# Reading the interface between a minibinder and an anti-sigma factor antagonist

The surface this binder covers is built from neighboring helices and the loops beside them, with hydrophobic side chains among small polar ones and charged residues around the rim. It belongs to an anti-sigma factor antagonist from Eubacteriales. The binder is a helical miniprotein of 78 residues.

Target sequence: MTLDITFKHENQVLTIYLKGELDHHAVSKIKDTIDLQLVRAPVKKLVLDLGEVSFMDSSGIGLIVGRYNRIRSLGGTMAIKNPGGNLLKILKMSGIDKLMKIS

Starting binder: SDLVAALGDDDSPPSEAQARAAVRLLENLVAFMESEDGGLTDDQREFLLRFARANLAKFSDFPEEAERFRAIIEEIEQ

All structures and outcomes here are computed predictions, not measurements, and real binding may differ. Each step edits the working design, meaning the best so far, and is compared with it.

## 1. D10E+N28R

The binder's loop residue D10 touches the target's V27, G62 and L63 and forms a salt bridge with R67, while N28 in binder helix 2 rests on the target's M93. What does D10E+N28R do?

Predicted binding is improved, and both edits enter the working design. E10 keeps the salt bridge and a backbone hydrogen bond to G62, and reaches the target's K31, which loses its salt bridge to binder D11. R28 adds a hydrogen bond to the M93 backbone. Longer reach may help at either position, but neither edit can be credited alone.

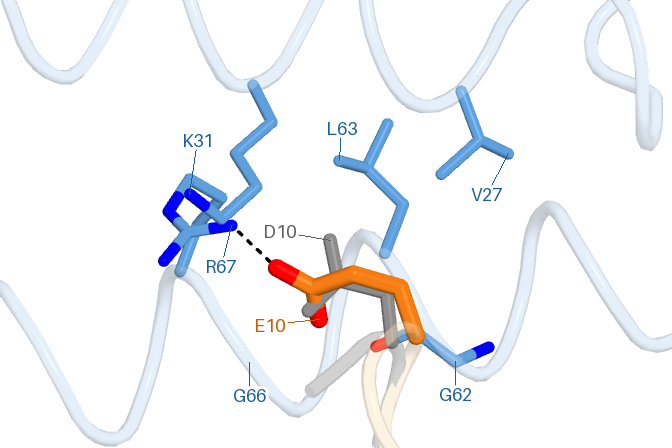
D10E, with the old side chain in gray, the new one in orange, and target residues including K31, L63 and R67 in blue. Only one of the repeated predictions is pictured each time, with dashes for its possible hydrogen bonds; some don't hold up in repeat predictions, and the text doesn't count them.

## 2. D11S

In the same binder loop, D11 now only grazes the target's K31. How does the design respond to D11S?

Predicted binding is essentially unchanged, so D11 stays. Serine finds no lasting partner, and a few contacts shift elsewhere. The aspartate probably contributes little in this design.

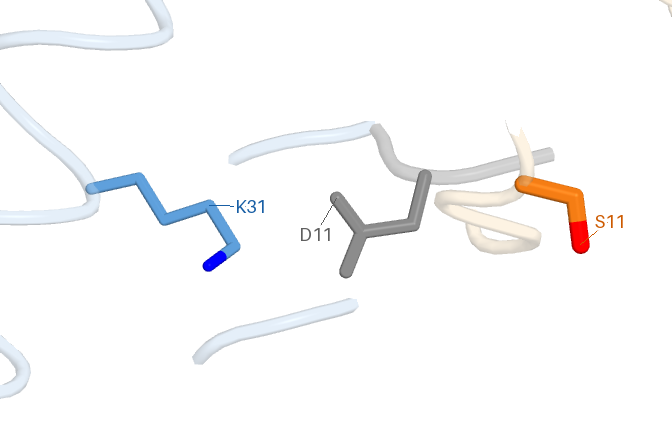
D11S beside the target's K31.

## 3. L3T

L3, in binder helix 1, lies against the target's S94. What should we expect from L3T?

The edit reduces predicted binding and is dropped. Threonine still touches S94, but binder V4 loses the target's L99, and R28 loses its hydrogen bond to M93. A short, beta-branched residue suits a helix less well than leucine and may unsettle its surroundings.

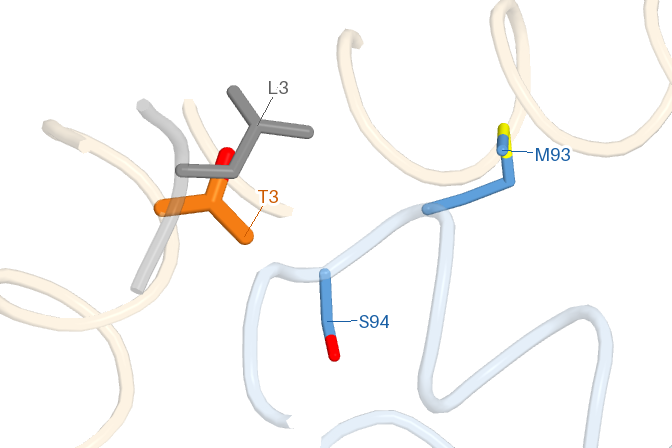
L3T with target residues M93 and S94.

## 4. R50D

R50, in binder helix 3, forms a salt bridge with the target's E21 and leans on its F55. What follows from R50D?

Predicted binding is greatly reduced, and arginine remains. D50 still meets F55, but the link to E21 is gone. A short acidic side chain offers that glutamate no hydrogen bond donor and probably repels it.

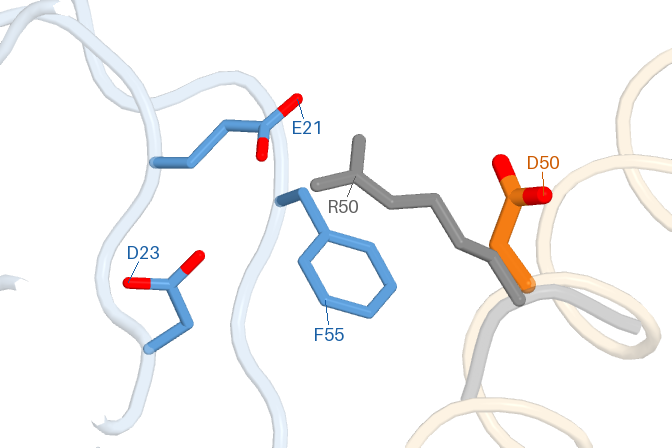
R50D near the target's E21, D23 and F55.

## 5. G8I+R50V

G8, in binder helix 1, sits lightly against the target's G62 and V65, while R50 pairs with E21. Where does G8I+R50V take the design?

It brings a large reduction in predicted binding, and neither edit is kept. I8 contacts the target's S58, while other helix 1 contacts slip. V50 retains F55 but loses E21. The missing polar link is a plausible cause, though added bulk at position 8 may share the blame.

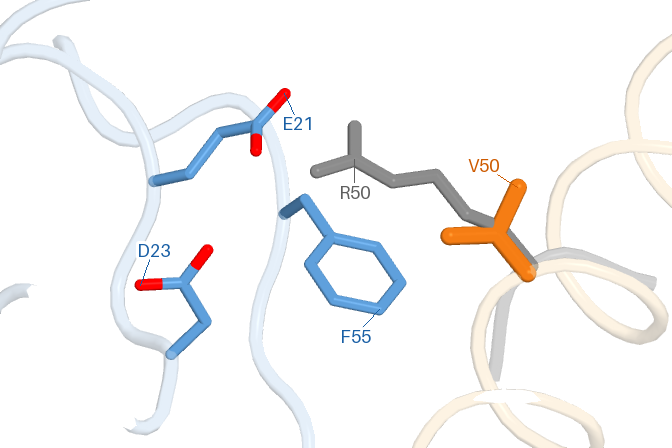
R50V with target residues E21, D23 and F55.

## 6. N55E

The binder's N55, in helix 3, hydrogen bonds to the target's S58, next to the acidic D57. How does N55E fare there?

Predicted binding is improved, and E55 joins the working design. Glutamate lies against S58 and hydrogen bonds to both its side chain and its backbone, while binder K58 gains a hydrogen bond to the target's S59. A carboxylate is a good acceptor for hydroxyl and backbone amide groups, which appears to outweigh the like charge of nearby D57.

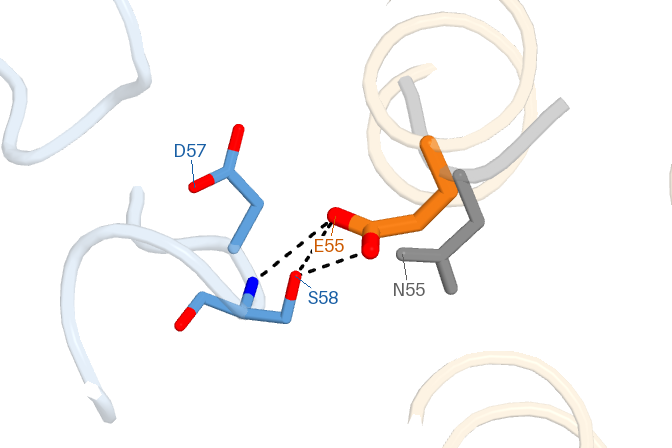
N55E beside the target's D57 and S58.

## 7. F47S

F47, in binder helix 3, nestles among the target's F55, N86, L87 and I90. What comes of F47S?

Predicted binding is reduced, so phenylalanine stays. Serine hydrogen bonds to N86 but gives up the hydrophobic neighbors, and farther away binder E10 loses its salt bridge to R67 as D11 gains one. The new hydrogen bond seems a poor exchange for covering a nonpolar patch.

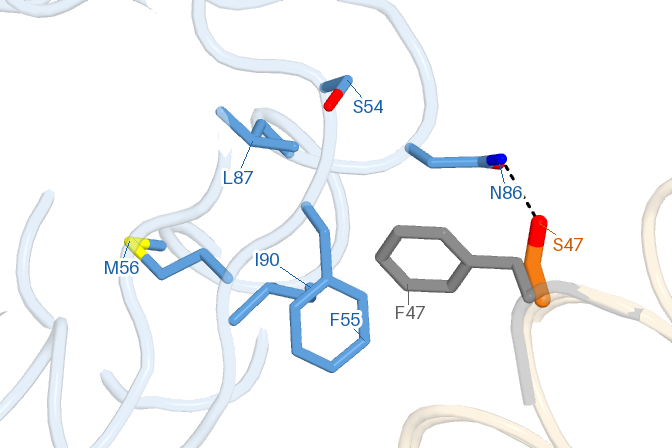
F47S among target residues including F55, N86, L87 and I90.

## 8. A22S+D43W

A22, in binder helix 2, has only faint contact with the target's S58, and D43, in helix 3, hydrogen bonds to the target's N86. What does A22S+D43W bring?

The pair reduces predicted binding and is set aside. S22 has no consistent contact, and the large W43 merely brushes N86. Trading a hydrogen bond for a ring with little to rest on may explain the loss, but the edits are not tested separately.

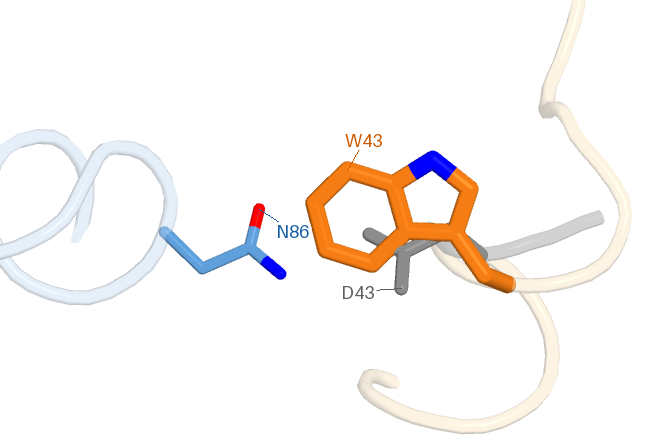
D43W next to the target's N86.

## 9. E55L

The binder's E55 hydrogen bonds to the target's S58 while sitting near the negative charge of D57. What happens with E55L?

Predicted binding is sharply reduced, and glutamate is retained. Leucine removes the charge conflict and still touches S58, but its side chain cannot hydrogen bond. The bond from binder K58 to S59 also disappears. This site seems to need an acceptor more than it needs relief from repulsion.

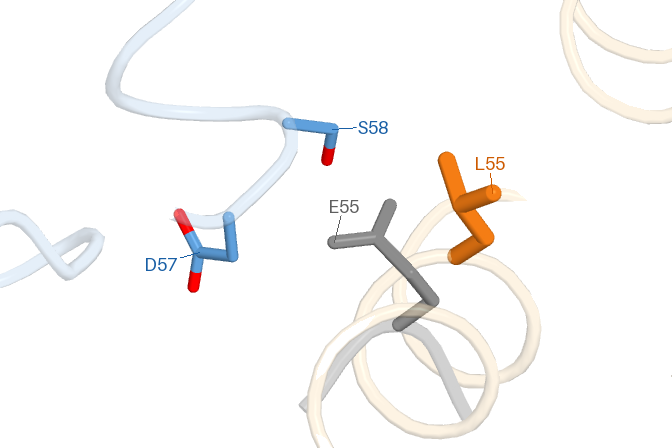
E55L with target residues D57 and S58.

## 10. F51P

F51, in binder helix 3, spans the target's F55, M56, D57 and I90. What is the effect of F51P?

A large reduction in predicted binding rules it out. Proline touches only F55 and D57, and the binder's D43 and F47 lose their contacts with N86 and F55, respectively. Proline lacks the backbone amide hydrogen that a helix uses, so distortion of helix 3 is the likely cause.

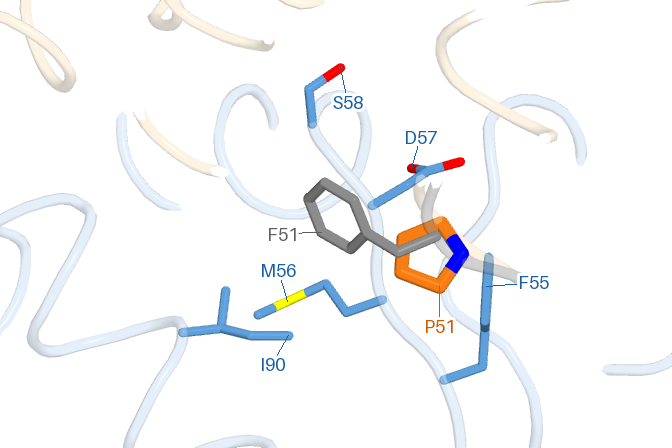
F51P facing target residues including F55, M56, D57 and I90.

## 11. V4L

V4, in binder helix 1, touches the target's V65, G95 and L99. How does V4L compare?

It improves predicted binding and is carried forward. Leucine keeps those partners and adds the target's S94 and I96. Elsewhere, binder L25 gains contact with S58 and binder A54 leaves D57. The longer side chain probably fills this largely hydrophobic hollow more completely, and it also favors a helix more than valine does.

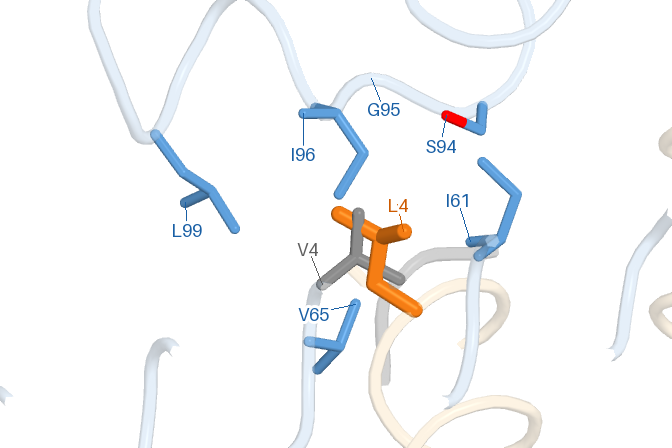
V4L amid the target's I61, V65, S94, G95, I96 and L99.

## 12. F47K

The binder's F47 now rests on the target's F55, N86 and I90. What does the long, charged side chain of F47K do here?

Predicted binding is greatly reduced, and the edit is discarded. Lysine contacts only N86. As with serine, F55 and I90 are lost, and placing a charge beside this nonpolar patch may add to the cost.

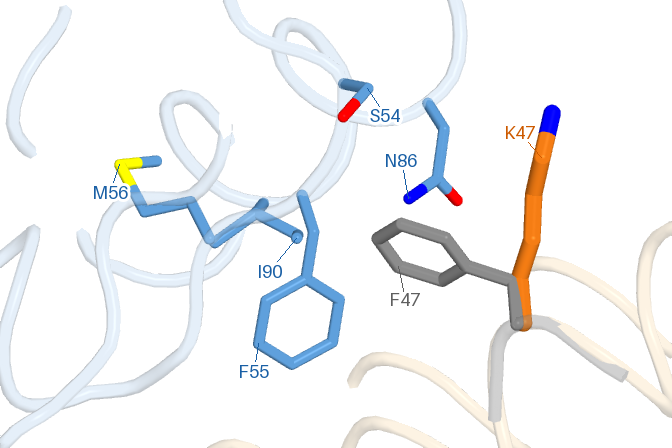
F47K with target residues including F55, N86 and I90.

## 13. L3N+E55S

The binder's L3 touches the target's S94, and its E55 hydrogen bonds to S58. What results when L3N+E55S puts neutral polar residues at both sites?

Predicted binding is reduced by a wide margin, so the working design stands. N3 makes no steady contact, and S55 hardly reaches S58. Serine is probably too short to reproduce glutamate's hydrogen bonds, although losing leucine at position 3 could also matter, as step 3 suggests.

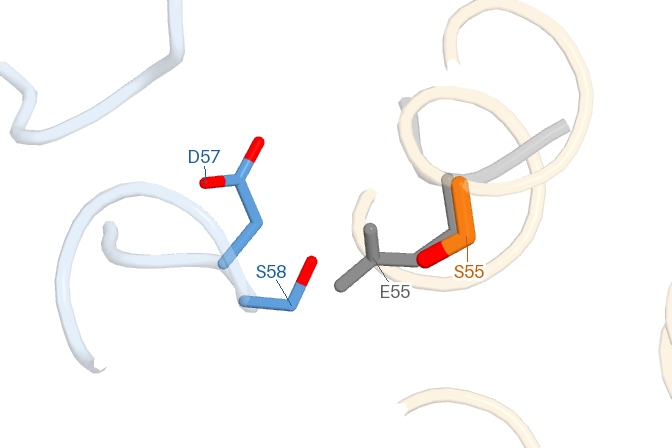
E55S near the target's D57 and S58.

## 14. L3I+E55D

Start again from binder L3 against S94 and binder E55 bonded to S58. What about L3I+E55D, which preserves each residue's chemical class?

This pair reduces predicted binding and is not adopted. Isoleucine only skims the target's M93 and S94. Aspartate keeps the hydrogen bonds to S58 and remains near D57, but no longer fits snugly against the serine. Shape and length appear to matter, though we cannot say which edit costs more.

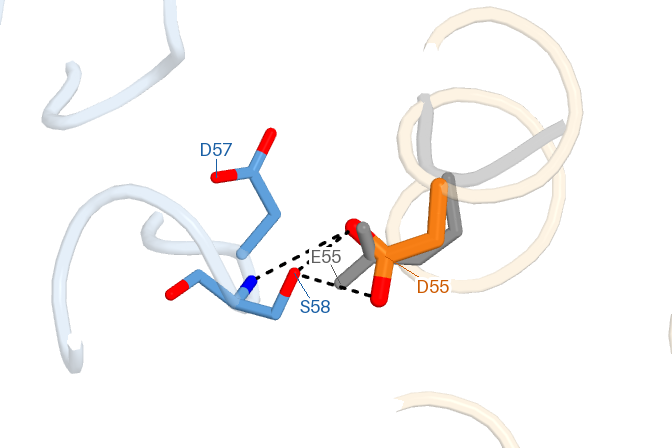
E55D alongside target residues D57 and S58.

## 15. F51L

The ring of binder F51 covers the target's F55, M56, D57 and I90. Where does F51L leave us?

Predicted binding is about the same, and F51 stays. Leucine touches F55 and D57, just as proline does, while binder L25 and L29 gain contacts with I90 and M93, respectively. Similar direct contacts with such different outcomes support the idea that proline's problem lies in the backbone.

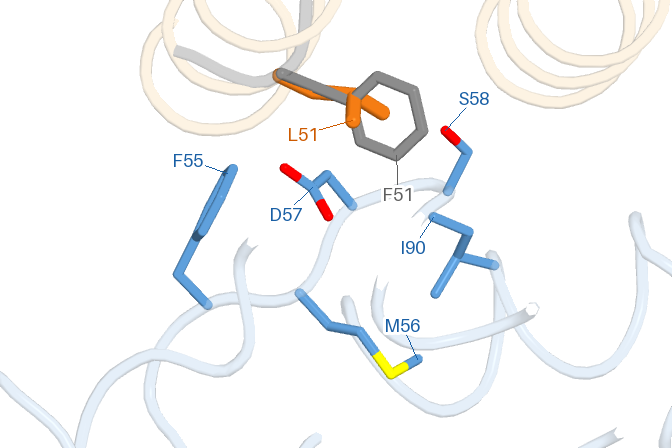
F51L against target residues including F55, M56, D57 and I90.

## 16. F47E

Return to binder F47, lying on the target's F55, N86 and I90. How is the negative charge of F47E received?

Predicted binding is reduced, and phenylalanine again remains. Glutamate touches only N86. Serine, lysine and glutamate all forfeit F55 and I90, which points to lost hydrophobic contact as the shared cause. The contacts do not explain why lysine costs more.

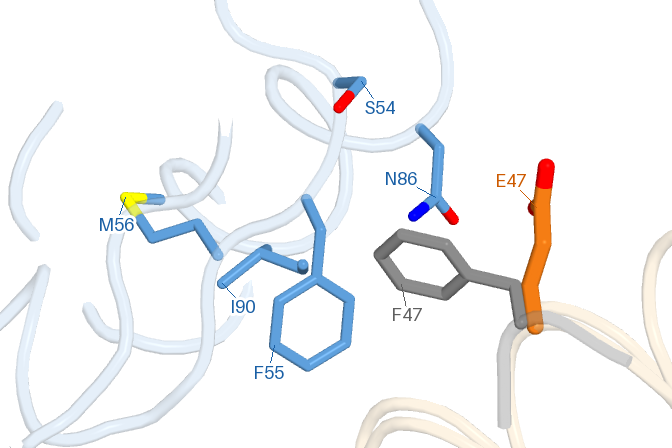
F47E near target residues including F55, N86 and I90.

## 17. L29V

L29, in binder helix 2, sits against the target's K89 and I90. What does L29V do to this contact?

It leaves predicted binding effectively unchanged, and the working design keeps leucine. Valine holds on to I90 and exchanges K89 for M93. One nonpolar contact seems to substitute for another.

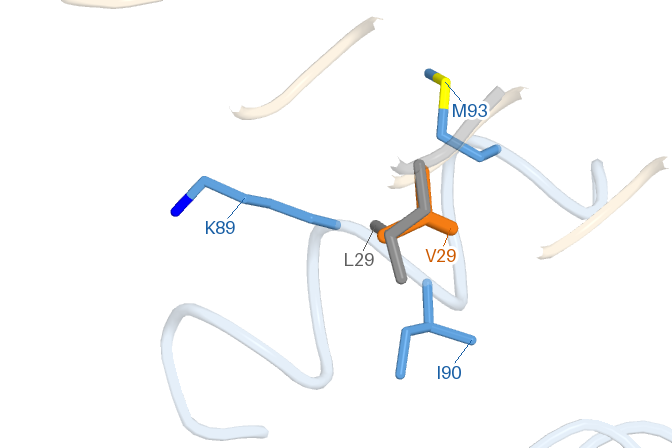
L29V with the target's K89, I90 and M93.

## 18. R50Y

The binder's R50 still forms its salt bridge with the target's E21 and lies on F55. What should we expect from R50Y?

Predicted binding holds roughly steady, and arginine is kept. Tyrosine hydrogen bonds to E21 and rests against both E21 and F55. Set beside aspartate and valine, this suggests that the position needs a donor long enough to reach E21, with or without a positive charge.

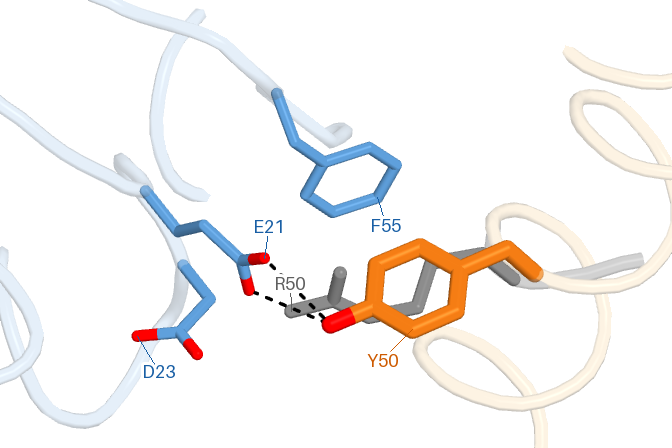
R50Y beside target residues E21, D23 and F55.

## The resulting design

The best design is the one made in step 11, carrying V4L+D10E+N28R+N55E. Its predicted binding is greatly improved over the start, and its interface is modelled with confidence.

Final binder: SDLLAALGDEDSPPSEAQARAAVRLLERLVAFMESEDGGLTDDQREFLLRFARAELAKFSDFPEEAERFRAIIEEIEQ

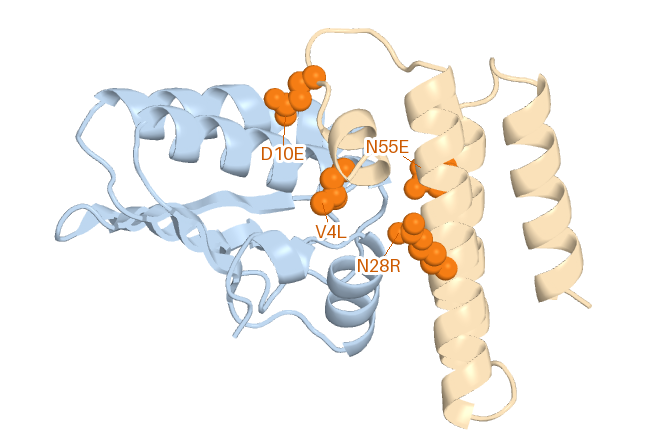
The whole final complex, with the target in pale blue, the binder in pale orange, and the side chains that differ from the start as orange spheres.

## What does this target want from a binder?

Along binder helix 3, the predictions favor hydrophobic side chains combined with long polar ones. Position 47 does best with phenylalanine over the target's F55 and I90, while position 51 accepts phenylalanine or leucine. At position 50, arginine or tyrosine can supply a donor to the target's E21. At position 55, glutamate is preferred, engaging the side chain and backbone of the target's S58 despite nearby D57.

In helix 1, the predictions favor leucine at position 4, reaching between the target's V65, I96 and L99, and leucine at position 3 against S94. Helix 2 covers the target's K89, I90 and M93 with largely nonpolar residues, and leucine or valine serves at position 29. The binder's E10 and R28 are favored as a pair, meeting the target's R67 and the backbone of M93.

The changes to avoid, by these predictions, are small polar or charged residues at 47, a short acid at 50, proline at 51, a nonpolar replacement such as leucine at 55, and threonine at 3.